The starting design is a nanobody, a single antibody domain that grips with three loops, called CDR1, CDR2 and CDR3. Its target is a transcriptional regulator of the PadR family, a group of DNA-binding proteins; the chain shown may be only one domain of it. Both are numbered sequentially along the chains given here.

Target sequence: MGNRTDIWQGTLALMVLKTLATMGPQHGYGIARRIEQTSGDALALNYGTLYPALLKLEQEGAIASEWGLSENNRKAKFYKLTRTGHAQLKREAKEWNQTTAILARFLEGESA

Starting design: EVQLVESGGGLVQAGGSLRLSCVASGIPLNLLLMAWYRQPPGNERDWVATIILFKTSYADSVKGRFTVSRDNAKNTLYLQMNSLEPEDTATYYCWDWLNDIWGQGTLVTVSS

In silico complex, binder last:
Amino acid sequence: MGNRTDIWQGTLALMVLKTLATMGPQHGYGIARRIEQTSGDALALNYGTLYPALLKLEQEGAIASEWGLSENNRKAKFYKLTRTGHAQLKREAKEWNQTTAILARFLEGESA
Amino acid sequence: EVQLVESGGGLVQAGGSLRLSCVASGIPLNLLLMAWYRQPPGNERDWVATIILFKTSYADSVKGRFTVSRDNAKNTLYLQMNSLEPEDTATYYCWDWLNDIWGQGTLVTVSS
């Protein structure tokens, strides 16, 4: 089965940016786990979709990475939000607020 | 300014029902992730329920009794609380995760 829809990919990227803005530098597993916990475990992240999202964000300069040691003393790639990433988060959160107002009226329906 | 305002709290007898409202102003009610938390007197703030996109999730202690919903035309998130118990006594808060906004809270007191 191919890639997720563009909406899903954009939503995942936004959640990654917000998560890093909140918790600071973190490895991929930690990012995924924090997103799952924040959702009340309503989401279960697929690593196959998370790592491409991290790669794309890094290629865009929104996050940067470096190797470090995890709590288990294993090498892990740690990601942090860059200045570009902070700006992207603010812009995309604003756009999301506007888009969700439109979609919510359409998707959730209005009372008759 | 941008804010969330909870209302609908009050005194209710055990077994009763209340509907809490969380009205967003200055921004649209967020579709990405909204949550309800509660803080019992003298205790820490506990997670109650989350609504994310098309999914809802509930703490075990409230499953089957509480329901989150939204009315986008009124820019309002609801928490319907049924079969209330004295241990549900708390100040209830709504949270917009993406924008990092908390409401001021509304007190619910459940008497035996």

In the model, the nanobody lies across several target helices and the loop from Gly40 to Leu43. CDR1 sits over one helix: Asn30 hydrogen-bonds to the target's Trp96, and Leu31 rests against Thr100 and Leu103. CDR2 covers the loop, with Ile52 against Ser39 and Leu43, and Ser57 bonded to the backbone of Gly40. CDR3 brings Trp97 to Met15, Lys18 and Thr38, while Leu98 nestles among Leu14, Ala93 and Trp96. The structures are computed, and so is every effect on binding described below: each comes from scoring a modelled interface, not from an experiment. Whether any of these designs really binds is unknown.

Round 1 makes two edits in CDR2, I52V/S57T. The pair comes out ahead in the prediction, so both edits enter the working design. Val52 keeps Ile52's contacts with Ser39 and Leu43 and adds Ala42. Thr57 still bonds to the backbone of Gly40, now also to that of Ser39, and touches Ala42 as well. Threonine keeps serine's hydroxyl and adds a methyl group, which may explain the extra contact, though the two edits are not separated.

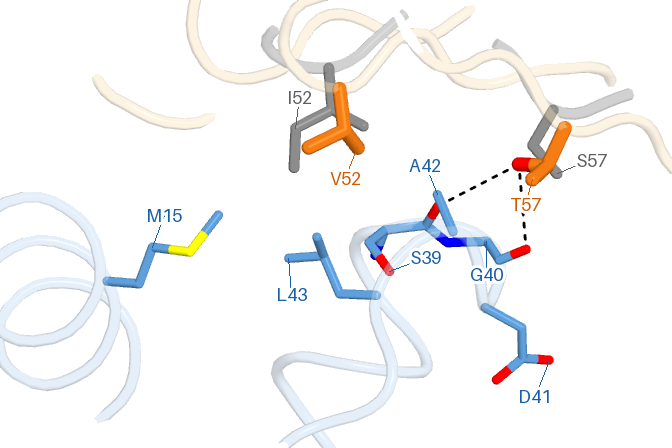
I52V/S57T beside the target's Ser39, Gly40, Ala42 and Leu43, with the old side chains in gray, the new ones in orange and the target in blue. Here and below, any dashes link polar atoms that lie close in one sampled model; the text counts only contacts that most of the models share.

Round 2 pairs a CDR1 edit with a CDR3 edit, N30Y/D100Y. It scores far below the working design, which stays as it was. Asn30 had hydrogen-bonded to Trp96 and Asn97 on the target, and Asp100 had only grazed Lys18. The model cannot place either tyrosine with confidence. Tyrosine is much bulkier than asparagine, so crowding at position 30 is a plausible cause, but the pairing leaves it unproven.

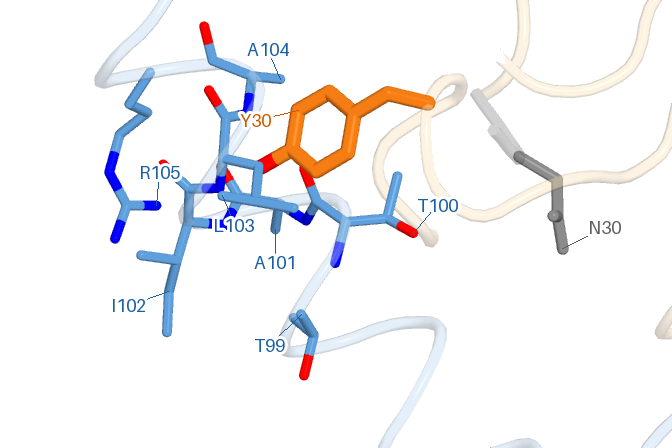
N30Y, laid onto the earlier design's pose, near the target's Thr100, Ala101 and Ala104.

Round 3 changes two neighbors in CDR1, N30L/L31T. The modelled interface deteriorates, and neither edit is kept. Leu30 loses the side-chain bonds to Trp96 and Asn97; instead it rests on Thr100, and its own backbone bonds there. Thr31 gives up Leu31's packing on Thr100 and has only slight contact with Trp96 and Asn97. Nearby, the binder's Ile27 also lets go of Asn97. The edits swap polar for greasy at one position and greasy for polar at the next, which probably suits neither spot.

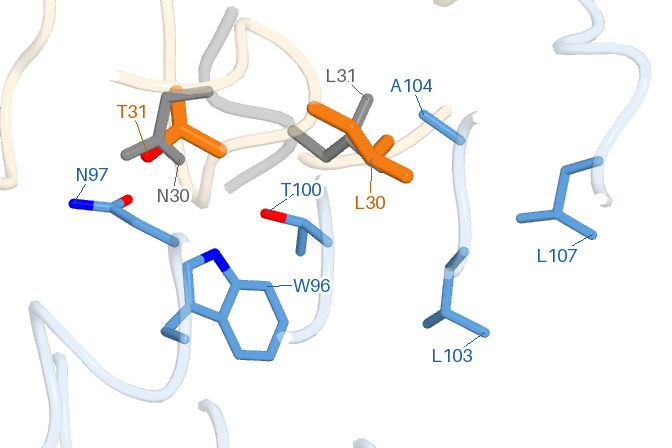
N30L/L31T near the target's Trp96, Asn97, Thr100 and Leu103.

Round 4 is a single, seemingly gentle edit in CDR1, L33I. It is predicted to destabilize the complex strongly, and Leu33 stays. That leucine packs on the target's Thr38 and Ser39, whereas the isoleucine has no reliable placement. The two side chains have the same atoms and differ only in where they branch, so shape is the likely issue, though the contacts do not show how.

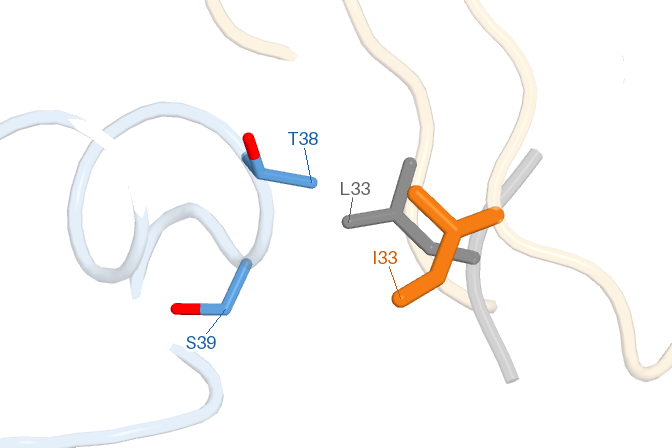
L33I beside the target's Thr38 and Ser39.

Round 5 joins CDR1 and CDR3 edits, P28T/W97L. The pair falls far behind in the prediction, and the working design is unchanged. Pro28 had leaned on Asn97 and Ala101. Trp97 had covered Met15, Lys18 and Thr38, with its backbone bonded to Lys18. Neither replacement is modelled with confidence. Leucine offers much less surface than tryptophan, a possible reason, but this round alone cannot say which edit does the harm.

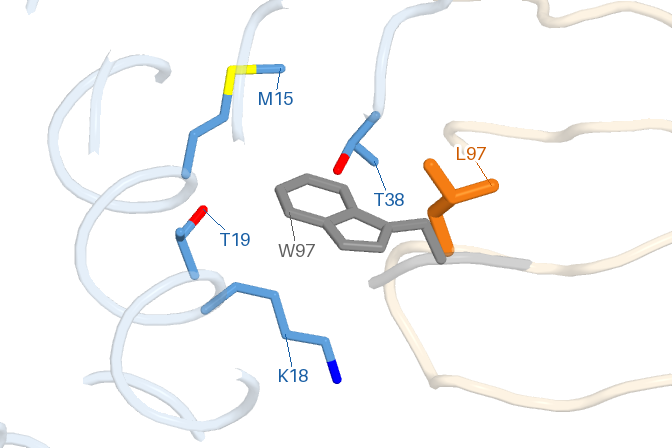
W97L, laid onto the earlier design's pose, near the target's Met15, Lys18 and Thr38.

Round 6 returns to CDR1 with N30D alone. It is expected to reduce affinity greatly, so Asn30 remains. The asparagine's bonds to Trp96 and Asn97 have no dependable counterpart in the variant. Aspartate is almost the same size but carries a negative charge, and that charge is probably unwelcome beside these two neutral residues.

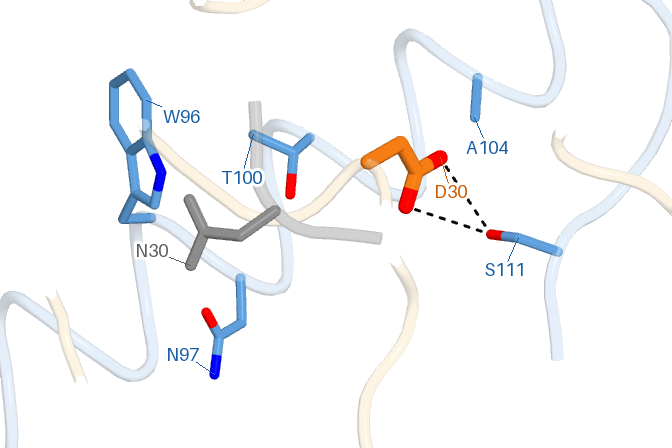
N30D near the target's Trp96, Asn97 and Thr100.

Round 7 edits CDR2 with T50N. The variant scores below the working design and is dropped. Thr50 packs on Ser39; Asn50 instead reaches the backbone of Thr38 with a side-chain hydrogen bond. That gain comes with losses elsewhere: Asn30 loses its bond to Asn97, Leu33 its packing on Ser39, and Thr57 its bond to the backbone of Gly40. Asparagine is larger than threonine, and making room for it may disturb the neighbors.

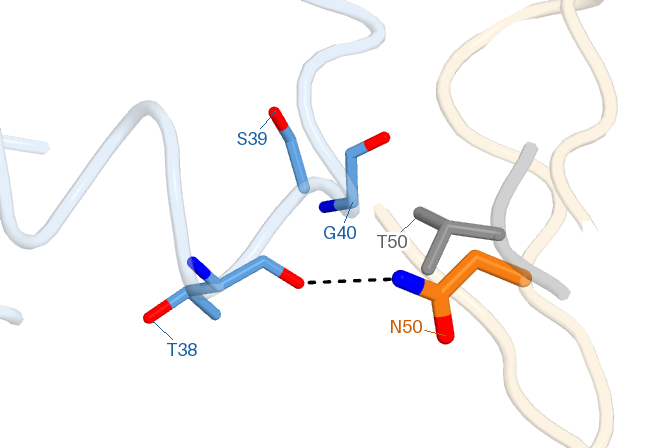
T50N beside the target's Thr38, Ser39 and Gly40.

Round 8 combines T57S/W97F, from CDR2 and CDR3. In the prediction it comes out behind, and both edits are set aside. Ser57 keeps its bond to the backbone of Gly40 but not the one to Ser39. Phe97 still packs on Met15, Lys18 and Thr38, yet the backbone bond from position 97 to Lys18 is gone. Phenylalanine is aromatic but smaller than tryptophan, which may weaken the fit; how much each edit contributes is unresolved.

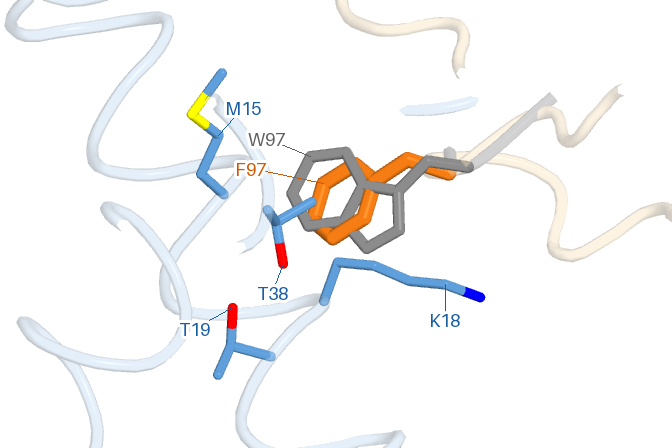
W97F near the target's Met15, Lys18 and Thr38.

Round 9 trims two CDR3 side chains, W95L/L98V. The modelled interface deteriorates sharply, and the original pair stays. Trp95 had packed on Thr38. Leu98 had sat among Leu14, Ala93 and Trp96 while its backbone bonded to Lys18. Neither new side chain settles into a trustworthy position. Both are smaller than what they replace, so lost hydrophobic surface is a reasonable guess, with the blame shared or unassigned.

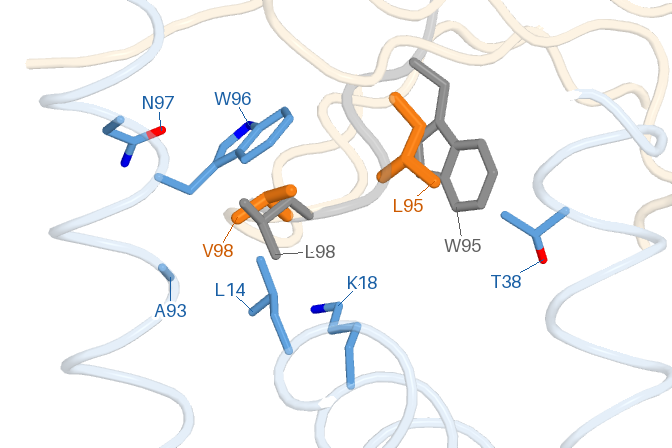
W95L/L98V near the target's Leu14, Thr38, Ala93 and Trp96.

Round 10 takes one of those positions by itself, L98Y. This edit, too, is predicted to destabilize the complex by a wide margin, so it goes no further. The contacts of Leu98 with Leu14, Ala93 and Trp96 cannot be traced in the variant. Tyrosine is larger and ends in a polar hydroxyl, a poor match for mostly hydrophobic surroundings.

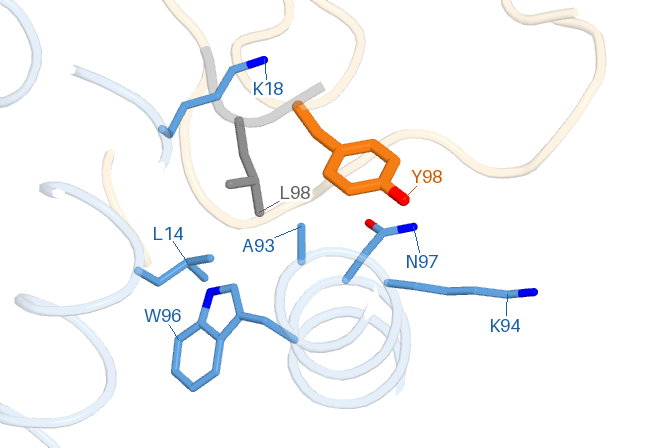
L98Y near the target's Leu14, Ala93 and Trp96.

Round 11 brings L29T/T50L, in CDR1 and CDR2. It scores far below the working design, which again stands. Leu29 had scarcely met Thr100, while Thr50 had packed on Ser39; the model is unsure of both replacements. Leucine is bulkier than threonine and has no hydroxyl, so Leu50 may be the greater problem, but the pair does not prove it.

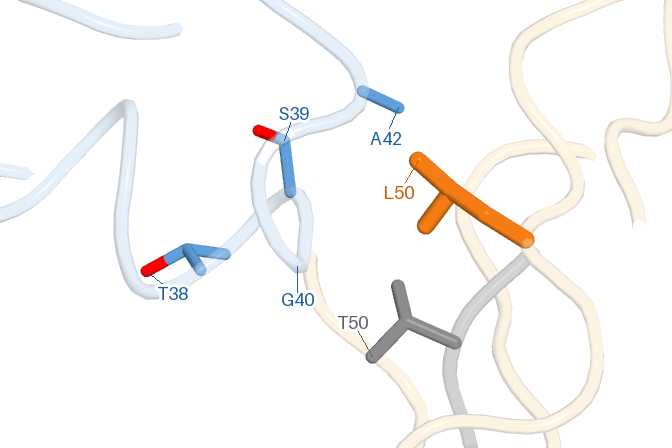
T50L beside the target's Thr38, Ser39 and Gly40.

Round 12 tests position 50 alone with T50Q. A large loss of affinity is expected, and Thr50 is retained. The packing on Ser39 has no confident replacement. Glutamine is polar, as threonine is, but considerably longer, which points to limited room here.

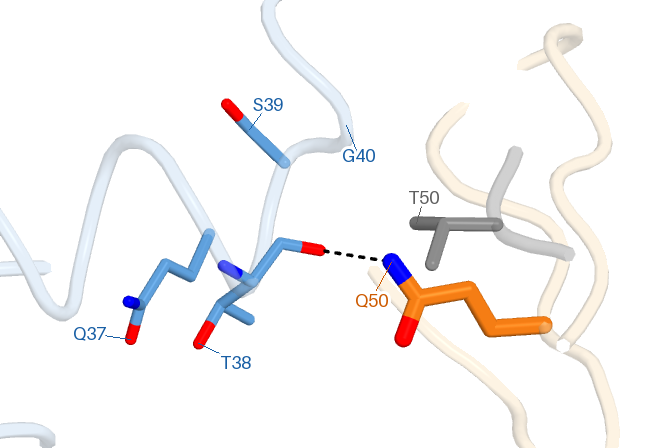
T50Q beside the target's Thr38, Ser39 and Gly40.

Round 13 makes P28T on its own in CDR1. This time the edit is expected to enhance affinity, and Thr28 joins the working design. The side chain leaves Asn97, keeps Ala101 and picks up Thr100. So modest a shift does not clearly explain the gain. The result does clarify round 5, which started from the same working design: with P28T favorable alone, W97L is the likely source of that large loss.

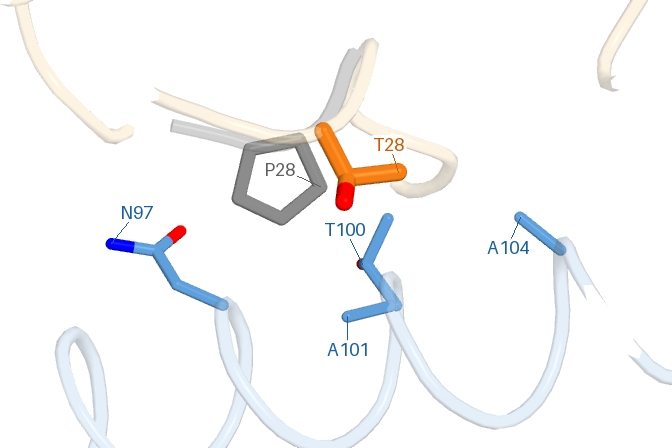
P28T near the target's Asn97, Thr100 and Ala101.

Round 14 pairs N30M/T57V, across CDR1 and CDR2. The combination lands far behind in the prediction, and neither edit is adopted. Asn30 had bonded to Trp96, and Thr57 to the backbone of Ser39 and Gly40. Methionine and valine, neither confidently placed, have side chains that cannot make such hydrogen bonds. That fits the loss without dividing it between them.

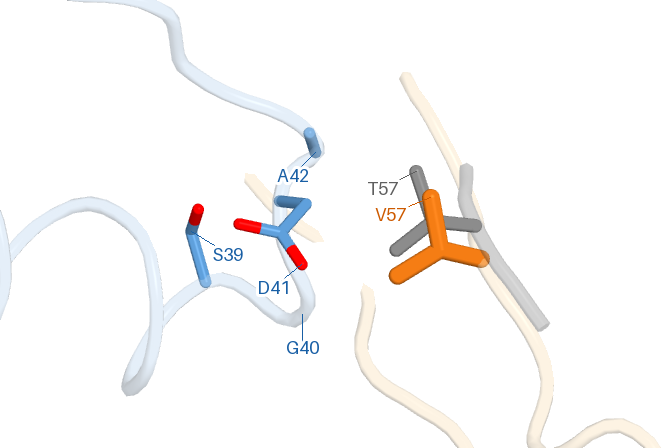
T57V beside the target's Ser39, Gly40 and Ala42.

Round 15 introduces two aromatic residues, L31F/I51Y, in CDR1 and CDR2. The modelled interface improves, and both are carried forward. Phe31 keeps Leu31's contacts with Thr100, Leu103 and Leu107 and adds Ala104. Position 51 has no steady target contact before or after. Elsewhere, Leu53 gains Thr11, while Val52 and Lys55 lose their contacts with Ala42. Phenylalanine's larger hydrophobic surface is a likely contributor, but what Tyr51 does is not visible in the contacts.

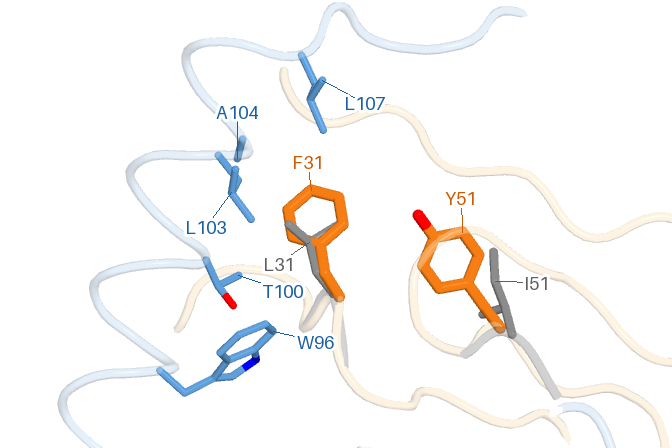
L31F/I51Y near the target's Thr100, Leu103, Ala104 and Leu107.

Round 16 applies F31M/L98Y to this updated design. It is predicted to be strongly destabilizing, and both edits are refused. Phe31's contacts along the helix and Leu98's among Leu14, Ala93 and Trp96 both lose their confident placement. Since L98Y did as badly alone in round 10, it could account for this result by itself, so the round says little about methionine at position 31.

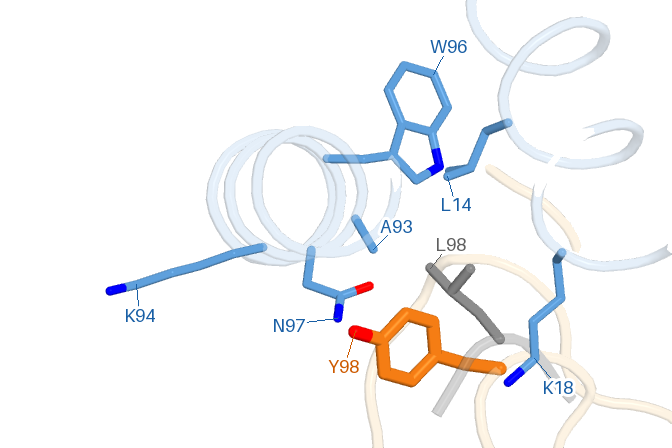
L98Y near the target's Leu14, Ala93 and Trp96, in the round that also carries F31M.

Round 17 edits CDR1 twice, I27T/N30F. It scores far below the working design, and nothing changes. Ile27 had only brushed Asn97, while Asn30 held its hydrogen bond to Trp96. Neither new side chain has a reliable position. Phenylalanine cannot replace that side-chain hydrogen bond, which may matter most, though the edits were made together.

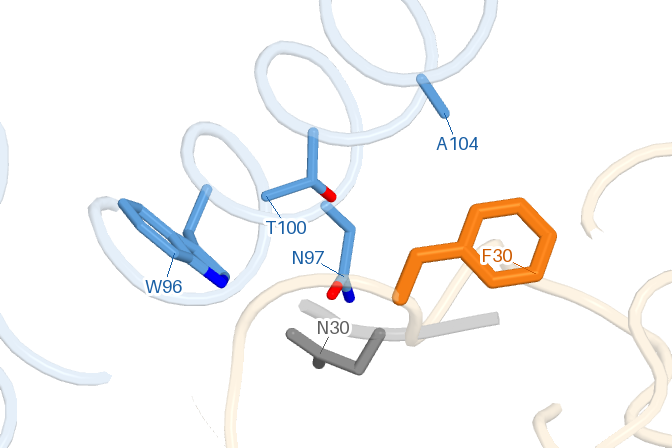
N30F near the target's Trp96, Asn97 and Thr100.

Round 18 combines L53T/D100Q, in CDR2 and CDR3. The modelled interface deteriorates badly, and both edits are left out. Leu53 had packed on Trp8, Thr11 and Trp96, whereas Asp100 had little more than a passing contact with Lys18. Neither replacement is placed with confidence. Threonine is smaller and more polar than leucine, a plausible cost beside two tryptophans, but the share due to D100Q is unknown.

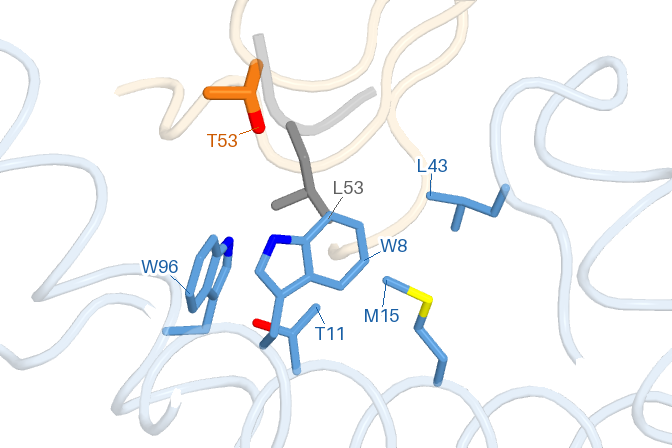
L53T, laid onto the earlier design's pose, near the target's Trp8, Thr11 and Trp96.

The best design overall is therefore the one reached in round 15, carrying P28T, L31F, I51Y, I52V and S57T. It is predicted to be far better than the starting design, and its modelled interface is confident.

Final design: EVQLVESGGGLVQAGGSLRLSCVASGITLNFLLMAWYRQPPGNERDWVATYVLFKTTYADSVKGRFTVSRDNAKNTLYLQMNSLEPEDTATYYCWDWLNDIWGQGTLVTVSS

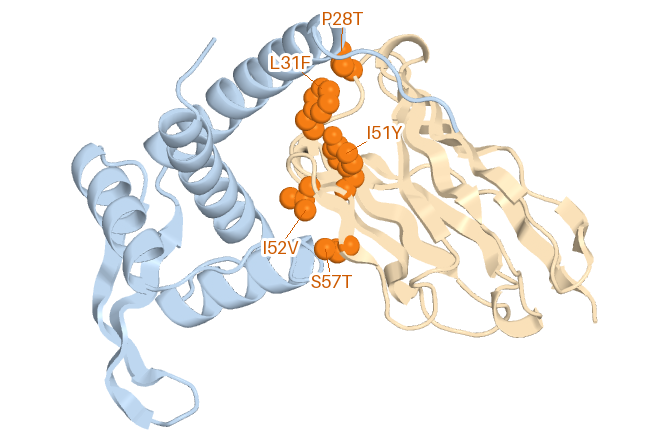
The whole final complex, with the target in pale blue, the binder in pale orange and the side chains that differ from the start as orange spheres.

Taken together, the predictions favor a binder that sets hydrophobic side chains against the target's helices and places a few small or polar ones with care. In CDR3, keep Leu98 among Leu14, Ala93 and Trp96: tyrosine fails there alone, and valine fails alongside W95L. Keep Trp97 over Met15, Lys18 and Thr38, since leucine looks costly; phenylalanine came out behind only in company with T57S. Trp95 was never tested alone.

In CDR1, position 30 wants asparagine's neutral, hydrogen-bonding side chain facing Trp96. Aspartate fails on its own, and the greasy or aromatic replacements all lose in pairs. Position 31 favors a broad hydrophobic side chain along Thr100, Leu103, Ala104 and Leu107, although phenylalanine arrived together with I51Y. Leu33 should stay even against isoleucine, and threonine is favored at position 28.

In CDR2, position 50 wants something small beside Ser39: asparagine is worse and glutamine far worse, each alone. Valine at 52 and threonine at 57 are favored as a pair against the Ser39 to Leu43 stretch. Leu53 is best left facing Trp8, Thr11 and Trp96, with the caution that its one replacement was tested together with another edit. Above all, avoid adding bulk at position 50, charge at position 30, or any substitute tried so far for Leu98.